# Minibinder variants against a Chryseobacterium carrier domain-containing protein

The target is a carrier domain-containing protein from Chryseobacterium sp. JM1.

Target sequence, possibly a single domain: MIPSFYVELENIPLTHNGKIDREKLPEISSSDLIKKEYIAPTTDLEKQLVEIWEEILGIGNIGITDNFFELGGNSMNVIRIIGEIQNKMGKLINVGTFLEAPTITELVLVINTLDSGEKKVFKTII

Starting binder sequence: SLLDFFEELEDELAKEVDEKIAMFLVLEGYDIIQELLSNGDLSKEKFKKKIKKAIKKVLKGNSISSDKIEKIIDIFEKFFDKIIKKLS

Co-folded model of the target and the binder:
Amino acid sequence: MIPSFYVELENIPLTHNGKIDREKLPEISSSDLIKKEYIAPTTDLEKQLVEIWEEILGIGNIGITDNFFELGGNSMNVIRIIGEIQNKMGKLINVGTFLEAPTITELVLVINTLDSGEKKVFKTII
Amino acid sequence: SLLDFFEELEDELAKEVDEKIAMFLVLEGYDIIQELLSNGDLSKEKFKKKIKKAIKKVLKGNSISSDKIEKIIDIFEKFFDKIIKKLS
């Protein structure tokens, strides 16, 4: 299945060397992008994570399937979010795990797995 | 705050590697510091050992000179010294 956010191009212009000829590419406007549906948080955990993300990213109306990096998240935002999850929820999520679970829906699954496994007390560096 | 040290680290790394690689390297550094703090064993020798492995992992498939790798390690060692000084 083709990802919903791709714009389908029927013909990609190529140079003689087989590289994309950027001067002949049509310009893709924001109106041509497939807009991802907003899915609101419903559980307490989802609402807490949305609140953390919205505060740190400085944006509102974050849906639980929105991709952190597509929302404009950067490395310092990752560090802040992991720190806030530890401070407010007592859950340690390492960076590698966050990078593989960049939506709130996925983070909920990670956090629920931590609850079934063990409980750790950590000191944050932020 | 300690976040300022991580921002400085990323800026220094970005002088040596592209911005995406610098992002992965700073995040690996954070993970290692957090792990060592959690274990109560934040030593320079353990940090250096772990960061060398992380640098090789992030740079896998890249043709990077040993001189460049040593410079990246030096950047991390100076960063670690700053973190330890701040925490003491």

All structures and effects on binding are computed rather than measured, and reflect a prediction model's judgment of the interface.

1. The first variant changes binder glutamate 10 to aspartate and leucine 27 to tyrosine. In the starting design, the initial reference, Glu10 on helix 1 hydrogen-bonds to target Ser75, and Leu27 on helix 2 nestles among target Ser75, Val78, Ile79 and Val95. The pair appears strongly detrimental to predicted binding and is dropped. The variant cannot be placed reliably on the target. Tyrosine may be too large and polar for this mostly aliphatic patch, and aspartate may fall short of Ser75.

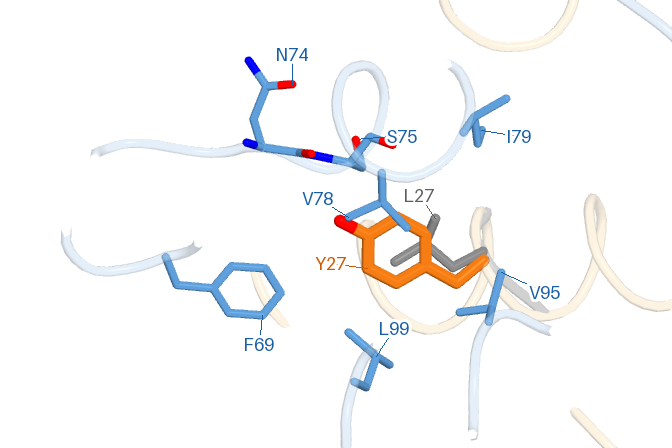
Leucine 27 to tyrosine, overlaid on the reference pose, with the old side chain gray, the new one orange and target residues, including Val78, Ile79 and Val95, blue. The close-ups each come from a single predicted structure, whose polar contacts are dashed; the discussion ignores those that don't recur across predictions.

2. Binder glutamate 10 goes to asparagine and valine 26 to alanine. Glu10 bonds to target Ser75, while Val26 on helix 2 only grazes target Ser75 and Met76. Relative to the reference, the edits are predicted to be detrimental to binding, and neither is kept. No dependable bound arrangement emerges. Asparagine, shorter than glutamate and uncharged, could be a poorer partner for the serine, though the smaller residue at 26 may also matter.

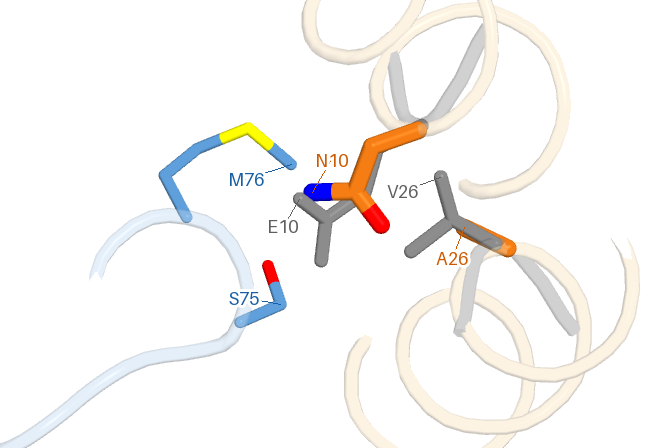
Glutamate 10 to asparagine and valine 26 to alanine, overlaid on the reference pose beside target Ser75 and Met76.

3. This variant takes binder leucine 2 to valine, leucine 3 to phenylalanine and leucine 37 to glutamine. Leu2 on helix 1 and Leu37 on helix 2 both touch target Ile125, and Leu3 lies against target Met76, Ile79 and Arg80. These edits within the binding region disfavor modelled binding, so the reference stands. The new contacts are uncertain. A rigid ring may fit poorly at position 3, and the other edits plausibly reduce hydrophobic cover of Ile125.

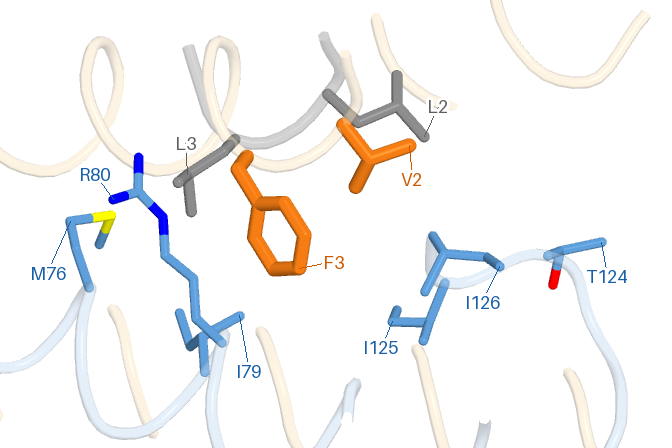
Leucine 3 to phenylalanine and leucine 2 to valine, with target Met76, Ile79, Arg80 and Ile125.

4. On binder helix 2, tyrosine 30 goes to leucine and glutamine 34 to phenylalanine. Tyr30 rests on target Ile79, Val95 and Ile125, and Gln34 hydrogen-bonds to target Gln86. Against the reference, the variant loses heavily on predicted affinity and is set aside. Its position on the target is unresolved. Leucine probably cannot span the surface that the tyrosine ring covers, and a phenylalanine side chain offers no comparable hydrogen bond.

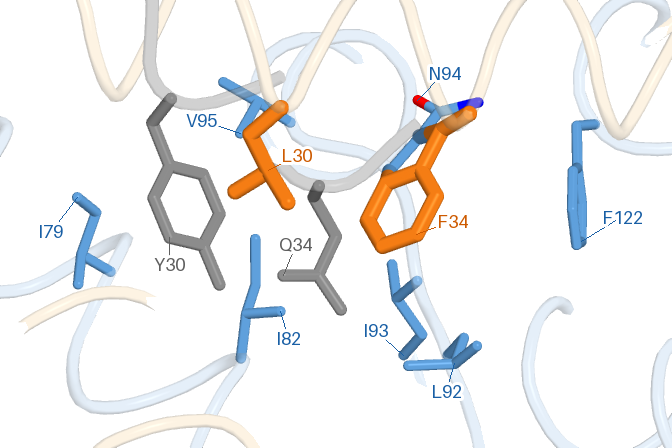
Tyrosine 30 to leucine and glutamine 34 to phenylalanine, with target Ile79, Ile82, Leu92 and Val95.

5. Binder helix 1 receives leucine 2 to glutamine, phenylalanine 6 to tyrosine and glutamate 7 to leucine. On the target, Leu2 touches Ile125, Phe6 covers Met76, Ile79 and Ile125, and Glu7 leans on Met76. The set appears highly detrimental to computed binding and is discarded. No trustworthy complex is modelled. One possible cause is that the new amide and hydroxyl meet nonpolar side chains, which cannot replace their hydrogen bonds to water.

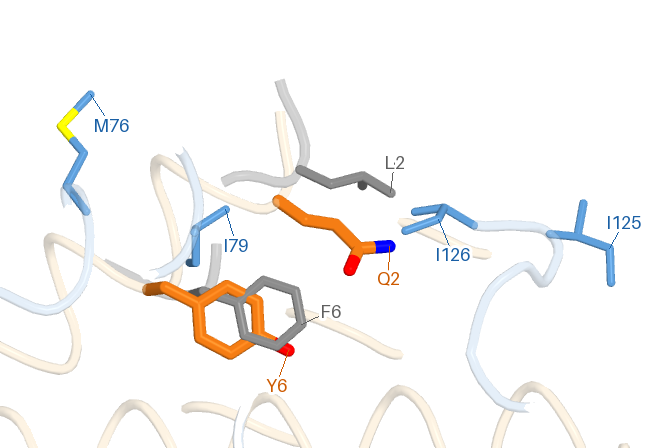
Phenylalanine 6 to tyrosine and leucine 2 to glutamine, with target Met76, Ile79 and Ile125.

6. Binder phenylalanine 6 goes to leucine and tyrosine 30 to arginine. Both rings meet target Ile79 and Ile125, with Phe6 also reaching target Met76 and Tyr30 target Val95. The pair is expected to be very detrimental to binding relative to the reference, which stays. The model finds no convincing placement. Removing both rings likely thins the hydrophobic face, and arginine would bring a charge to a greasy surface.

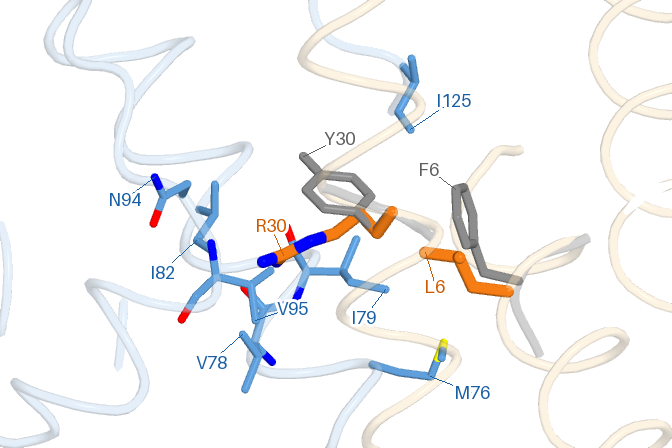
Tyrosine 30 to arginine and phenylalanine 6 to leucine, overlaid on the reference pose near target Met76, Ile79, Val95 and Ile125.

7. Along binder helix 2, glutamate 28 goes to phenylalanine, aspartate 31 to glutamine and serine 38 to glycine. Glu28 has no lasting target contact, Asp31 touches target Asn94 and Val95 and hydrogen-bonds to the Val95 backbone, and Ser38 meets target Phe122. Together the edits favor predicted binding, and the variant becomes the reference. The binder shifts on the target. Gln31 retains the Val95 contact and backbone bond, Phe28 brushes target Gly96, and Gly38 scarcely reaches Phe122. The longer glutamine or the new ring may help the helix settle, but their contributions cannot be separated.

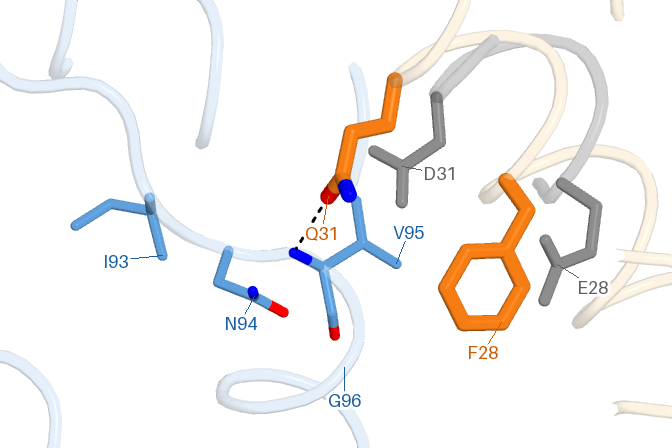
Aspartate 31 to glutamine and glutamate 28 to phenylalanine, with target Asn94, Val95 and Gly96.

8. The edits are binder leucine 3 to isoleucine, tyrosine 30 to leucine and glutamine 31 to leucine. Leu3 now contacts target Met76, Ile79, Arg80 and Ile126, Tyr30 touches target Ile79 and Ile125, and Gln31 bonds to the target's Val95 backbone. The variant loses to the reference by a wide margin on computed affinity and is dropped. Its contacts cannot be assigned. A leucine side chain at 31 cannot make the backbone bond, which may compound the loss of the ring at 30.

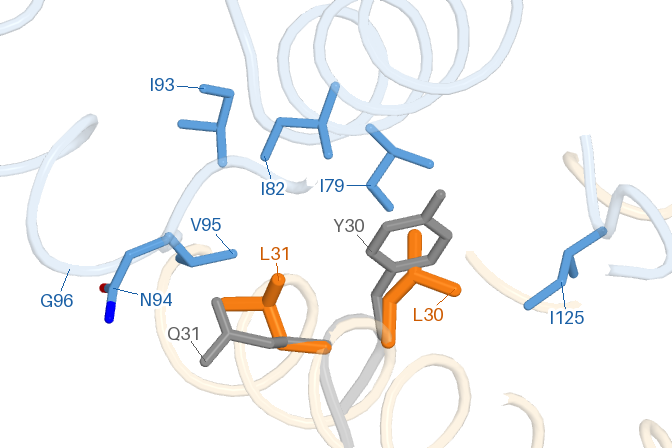
Glutamine 31 to leucine and tyrosine 30 to leucine, overlaid on the reference pose near target Ile79, Val95 and Ile125.

9. The same binder positions take polar residues: leucine 3 to histidine, tyrosine 30 to asparagine and glutamine 31 to lysine. Leu3 and Tyr30 share target Ile79, and Gln31 holds the backbone of target Val95. The combination appears severely detrimental to modelled binding and is not kept. No clear binding mode results. Histidine and asparagine presumably cover the hydrophobic surface poorly, and lysine, unlike glutamine, has no side-chain oxygen to accept a hydrogen bond.

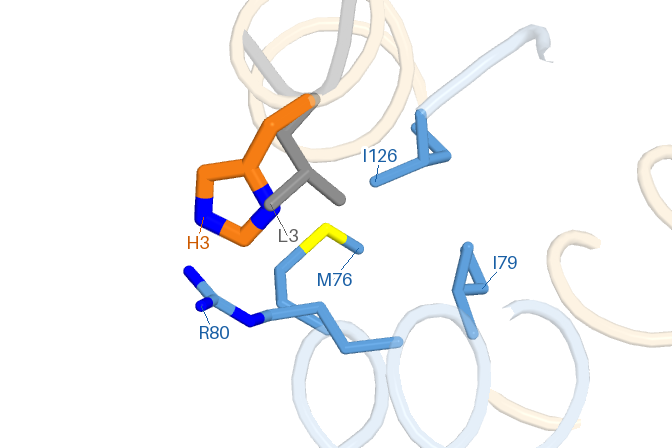
Leucine 3 to histidine, overlaid on the reference pose with target Met76, Ile79, Arg80 and Ile126.

10. Binder glutamate 7 goes to phenylalanine and leucine 27 to histidine. Glu7 lies against target Met76, and Leu27 sits among target Ser75, Val78, Ile79, Val95 and Leu99. Relative to the reference, the pair is predicted to be markedly detrimental to binding and is rejected. The bound geometry is uncertain. Burying a polar imidazole among aliphatic side chains is a plausible cost, although added bulk at 7 could contribute.

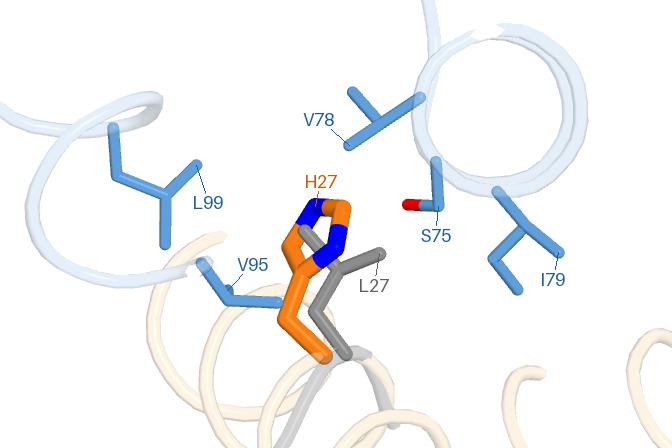
Leucine 27 to histidine, overlaid on the reference pose among target Val78, Ile79, Val95 and Leu99.

11. Binder glutamate 7 goes to glutamine and isoleucine 21 to leucine. Glu7 touches target Met76, whereas Ile21 on helix 2 makes no consistent target contact. The edits favor computed binding, and both enter the reference. Gln7 still rests on Met76, and Leu21 gains no regular partner, so the contacts do not explain the gain. A neutral amide may suit the methionine better than a charge does, or leucine may stabilize the helix.

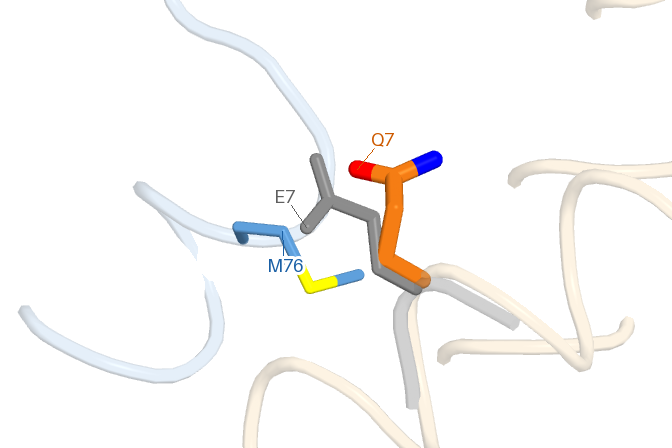
Glutamate 7 to glutamine beside target Met76.

12. On binder helix 2, lysine 20 goes to arginine and phenylalanine 24 to tyrosine. Lys20 does not steadily engage the target, and Phe24 lies on target Leu99. Against the reference, the variant wins on predicted affinity and replaces it. Tyr24 keeps the Leu99 contact and Arg20 adds none, leaving the cause unclear. Tyrosine perhaps preserves the ring's packing while offering a hydroxyl to water.

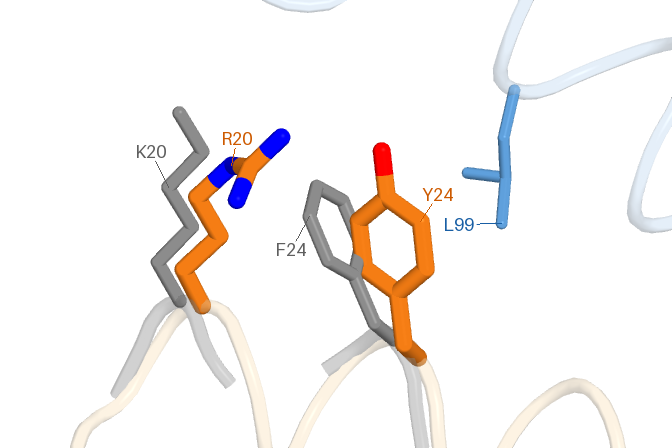
Phenylalanine 24 to tyrosine and lysine 20 to arginine, with target Leu99.

13. This variant changes binder glutamine 7 to glutamate, phenylalanine 28 to tyrosine and glutamine 31 to aspartate. Gln7 touches target Met76, Phe28 now sits against target Gly96, and Gln31 contacts target Val95 and bonds to its backbone. The set appears strongly detrimental to predicted binding, so the reference is unchanged. Yet all those contacts persist, with Tyr28 adding target Leu99 and Asp31 adding target Asn94. Contacts therefore do not account for the loss. Restoring negative charges beside largely nonpolar residues may carry a desolvation cost, which would agree with variants 7 and 11.

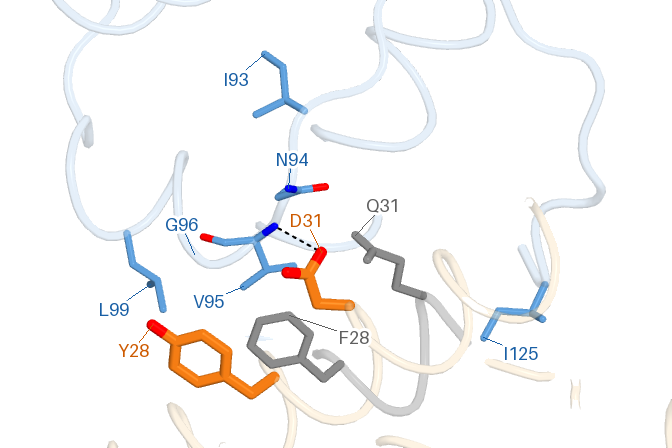
Glutamine 31 to aspartate and phenylalanine 28 to tyrosine, with target Asn94, Val95, Gly96 and Leu99.

14. Binder phenylalanine 6 goes to leucine, glutamate 10 to lysine and glutamine 34 to phenylalanine. Phe6 covers target Met76 and Ile79, while Glu10 and Gln34 hydrogen-bond to target Ser75 and Gln86, respectively. The variant is expected to bind far more weakly than the reference and is discarded. It has no reliable placement. Both hydrogen bonds are probably disrupted, and leucine offers less packing surface than the ring.

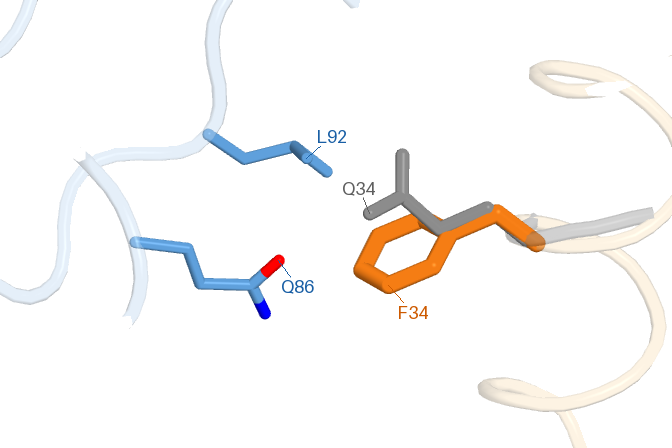
Glutamine 34 to phenylalanine, overlaid on the reference pose near target Gln86 and Leu92.

15. Binder helix 2 receives glutamate 19 to aspartate, glutamine 34 to arginine and leucine 37 to alanine. Gln34 bonds to target Gln86, and neither Glu19 nor Leu37 has a persistent target contact in this reference. The edits favor modelled binding, and all are carried forward. Arg34 lies along target Leu92 and hydrogen-bonds to the backbone of target Ile93, while binder Tyr30 regains target Val95. Asp19 and Ala37 remain without steady partners. Arginine's long aliphatic stem and hydrogen-donating tip plausibly suit this target loop, though that edit is not tested alone.

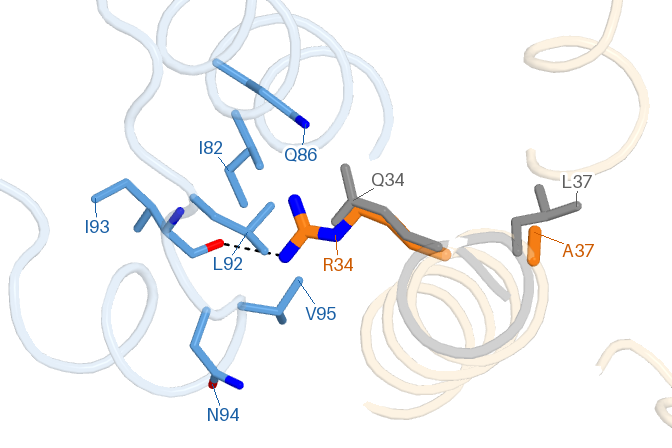
Glutamine 34 to arginine and leucine 37 to alanine, with target Gln86, Leu92, Ile93 and Val95.

16. Binder leucine 27 goes to phenylalanine, tyrosine 30 to isoleucine and lysine 57 to valine. Leu27 contacts target Ser75, Val78, Ile79 and Leu99, Tyr30 bridges target Ile79 and Val95, and Lys57 on helix 3 has no stable target contact. Against the reference, the variant loses heavily on computed affinity and is dropped. The complex is poorly defined. Positions 27 and 30 stay hydrophobic, which suggests that shape matters too, although the beta-branched isoleucine and valine could also weaken their helices.

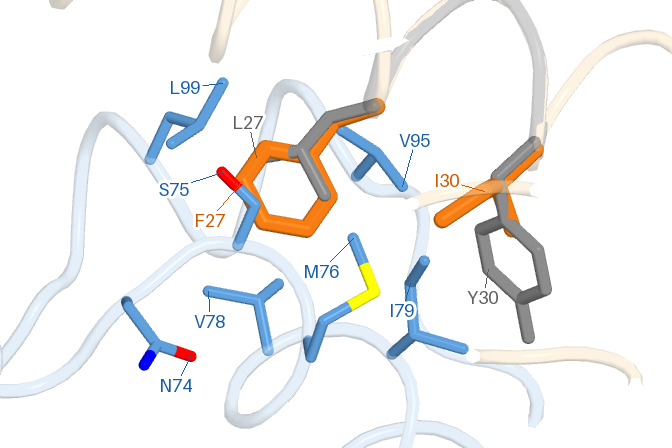
Leucine 27 to phenylalanine and tyrosine 30 to isoleucine, overlaid on the reference pose near target Val78, Ile79, Val95 and Leu99.

17. Binder leucine 27 goes to valine and lysine 57 to tryptophan. Leu27 fits between target Ser75, Val78, Ile79 and Leu99, while Lys57 lacks a regular target partner. The pair appears highly detrimental to predicted binding and is not adopted. The model yields no dependable contacts. Valine may be too short to fill the space that leucine occupies, though an effect of tryptophan on the binder's fold cannot be excluded.

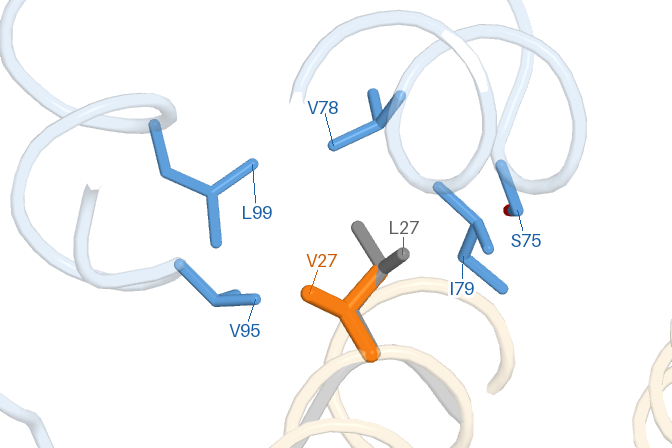
Leucine 27 to valine, overlaid on the reference pose among target Ser75, Val78, Ile79 and Leu99.

The best design overall is variant 15, which also carries the edits of variants 7, 11 and 12. Its interface is modelled with confidence, and its predicted binding is far better than that of the starting design.

Final binder sequence: SLLDFFQELEDELAKEVDDRLAMYLVLFGYQIIRELAGNGDLSKEKFKKKIKKAIKKVLKGNSISSDKIEKIIDIFEKFFDKIIKKLS

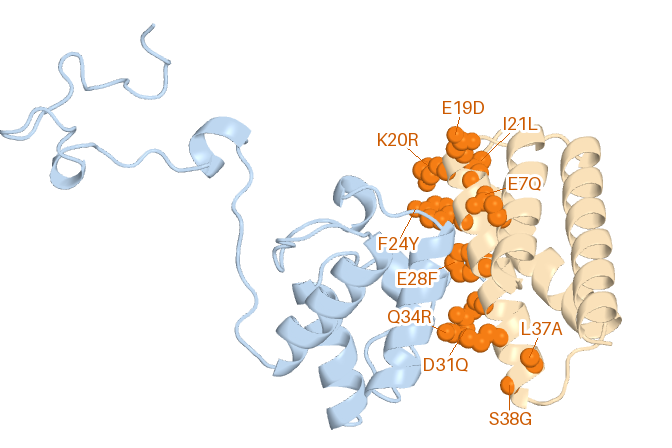
The final complex, with the target pale blue, the binder pale orange and side chains that differ from the start as orange spheres.

The predictions favor a closely fitted hydrophobic face over target Met76, Val78, Ile79, Val95 and Leu99. On the binder, this means leucine at 3 and 27 and aromatic rings at 6 and 30, flanked by Met23 on target Phe69, Tyr24 on target Leu99 and Phe28 on target Gly96. Around that face they favor long polar side chains: Glu10 bonding to target Ser75, Gln31 to the backbone of target Val95, and Arg34 to the backbone of target Ile93, with neutral Gln7 against target Met76.

The predictions disfavor variants that put a smaller, aromatic or polar residue at binder position 27, remove the ring at 6 or 30, replace Leu3 or Glu10, place nonpolar side chains at 31 or 34, or restore the acids at 7 and 31. Every variant combines edits, so these preferences are inferred from combinations and are not established for any position alone.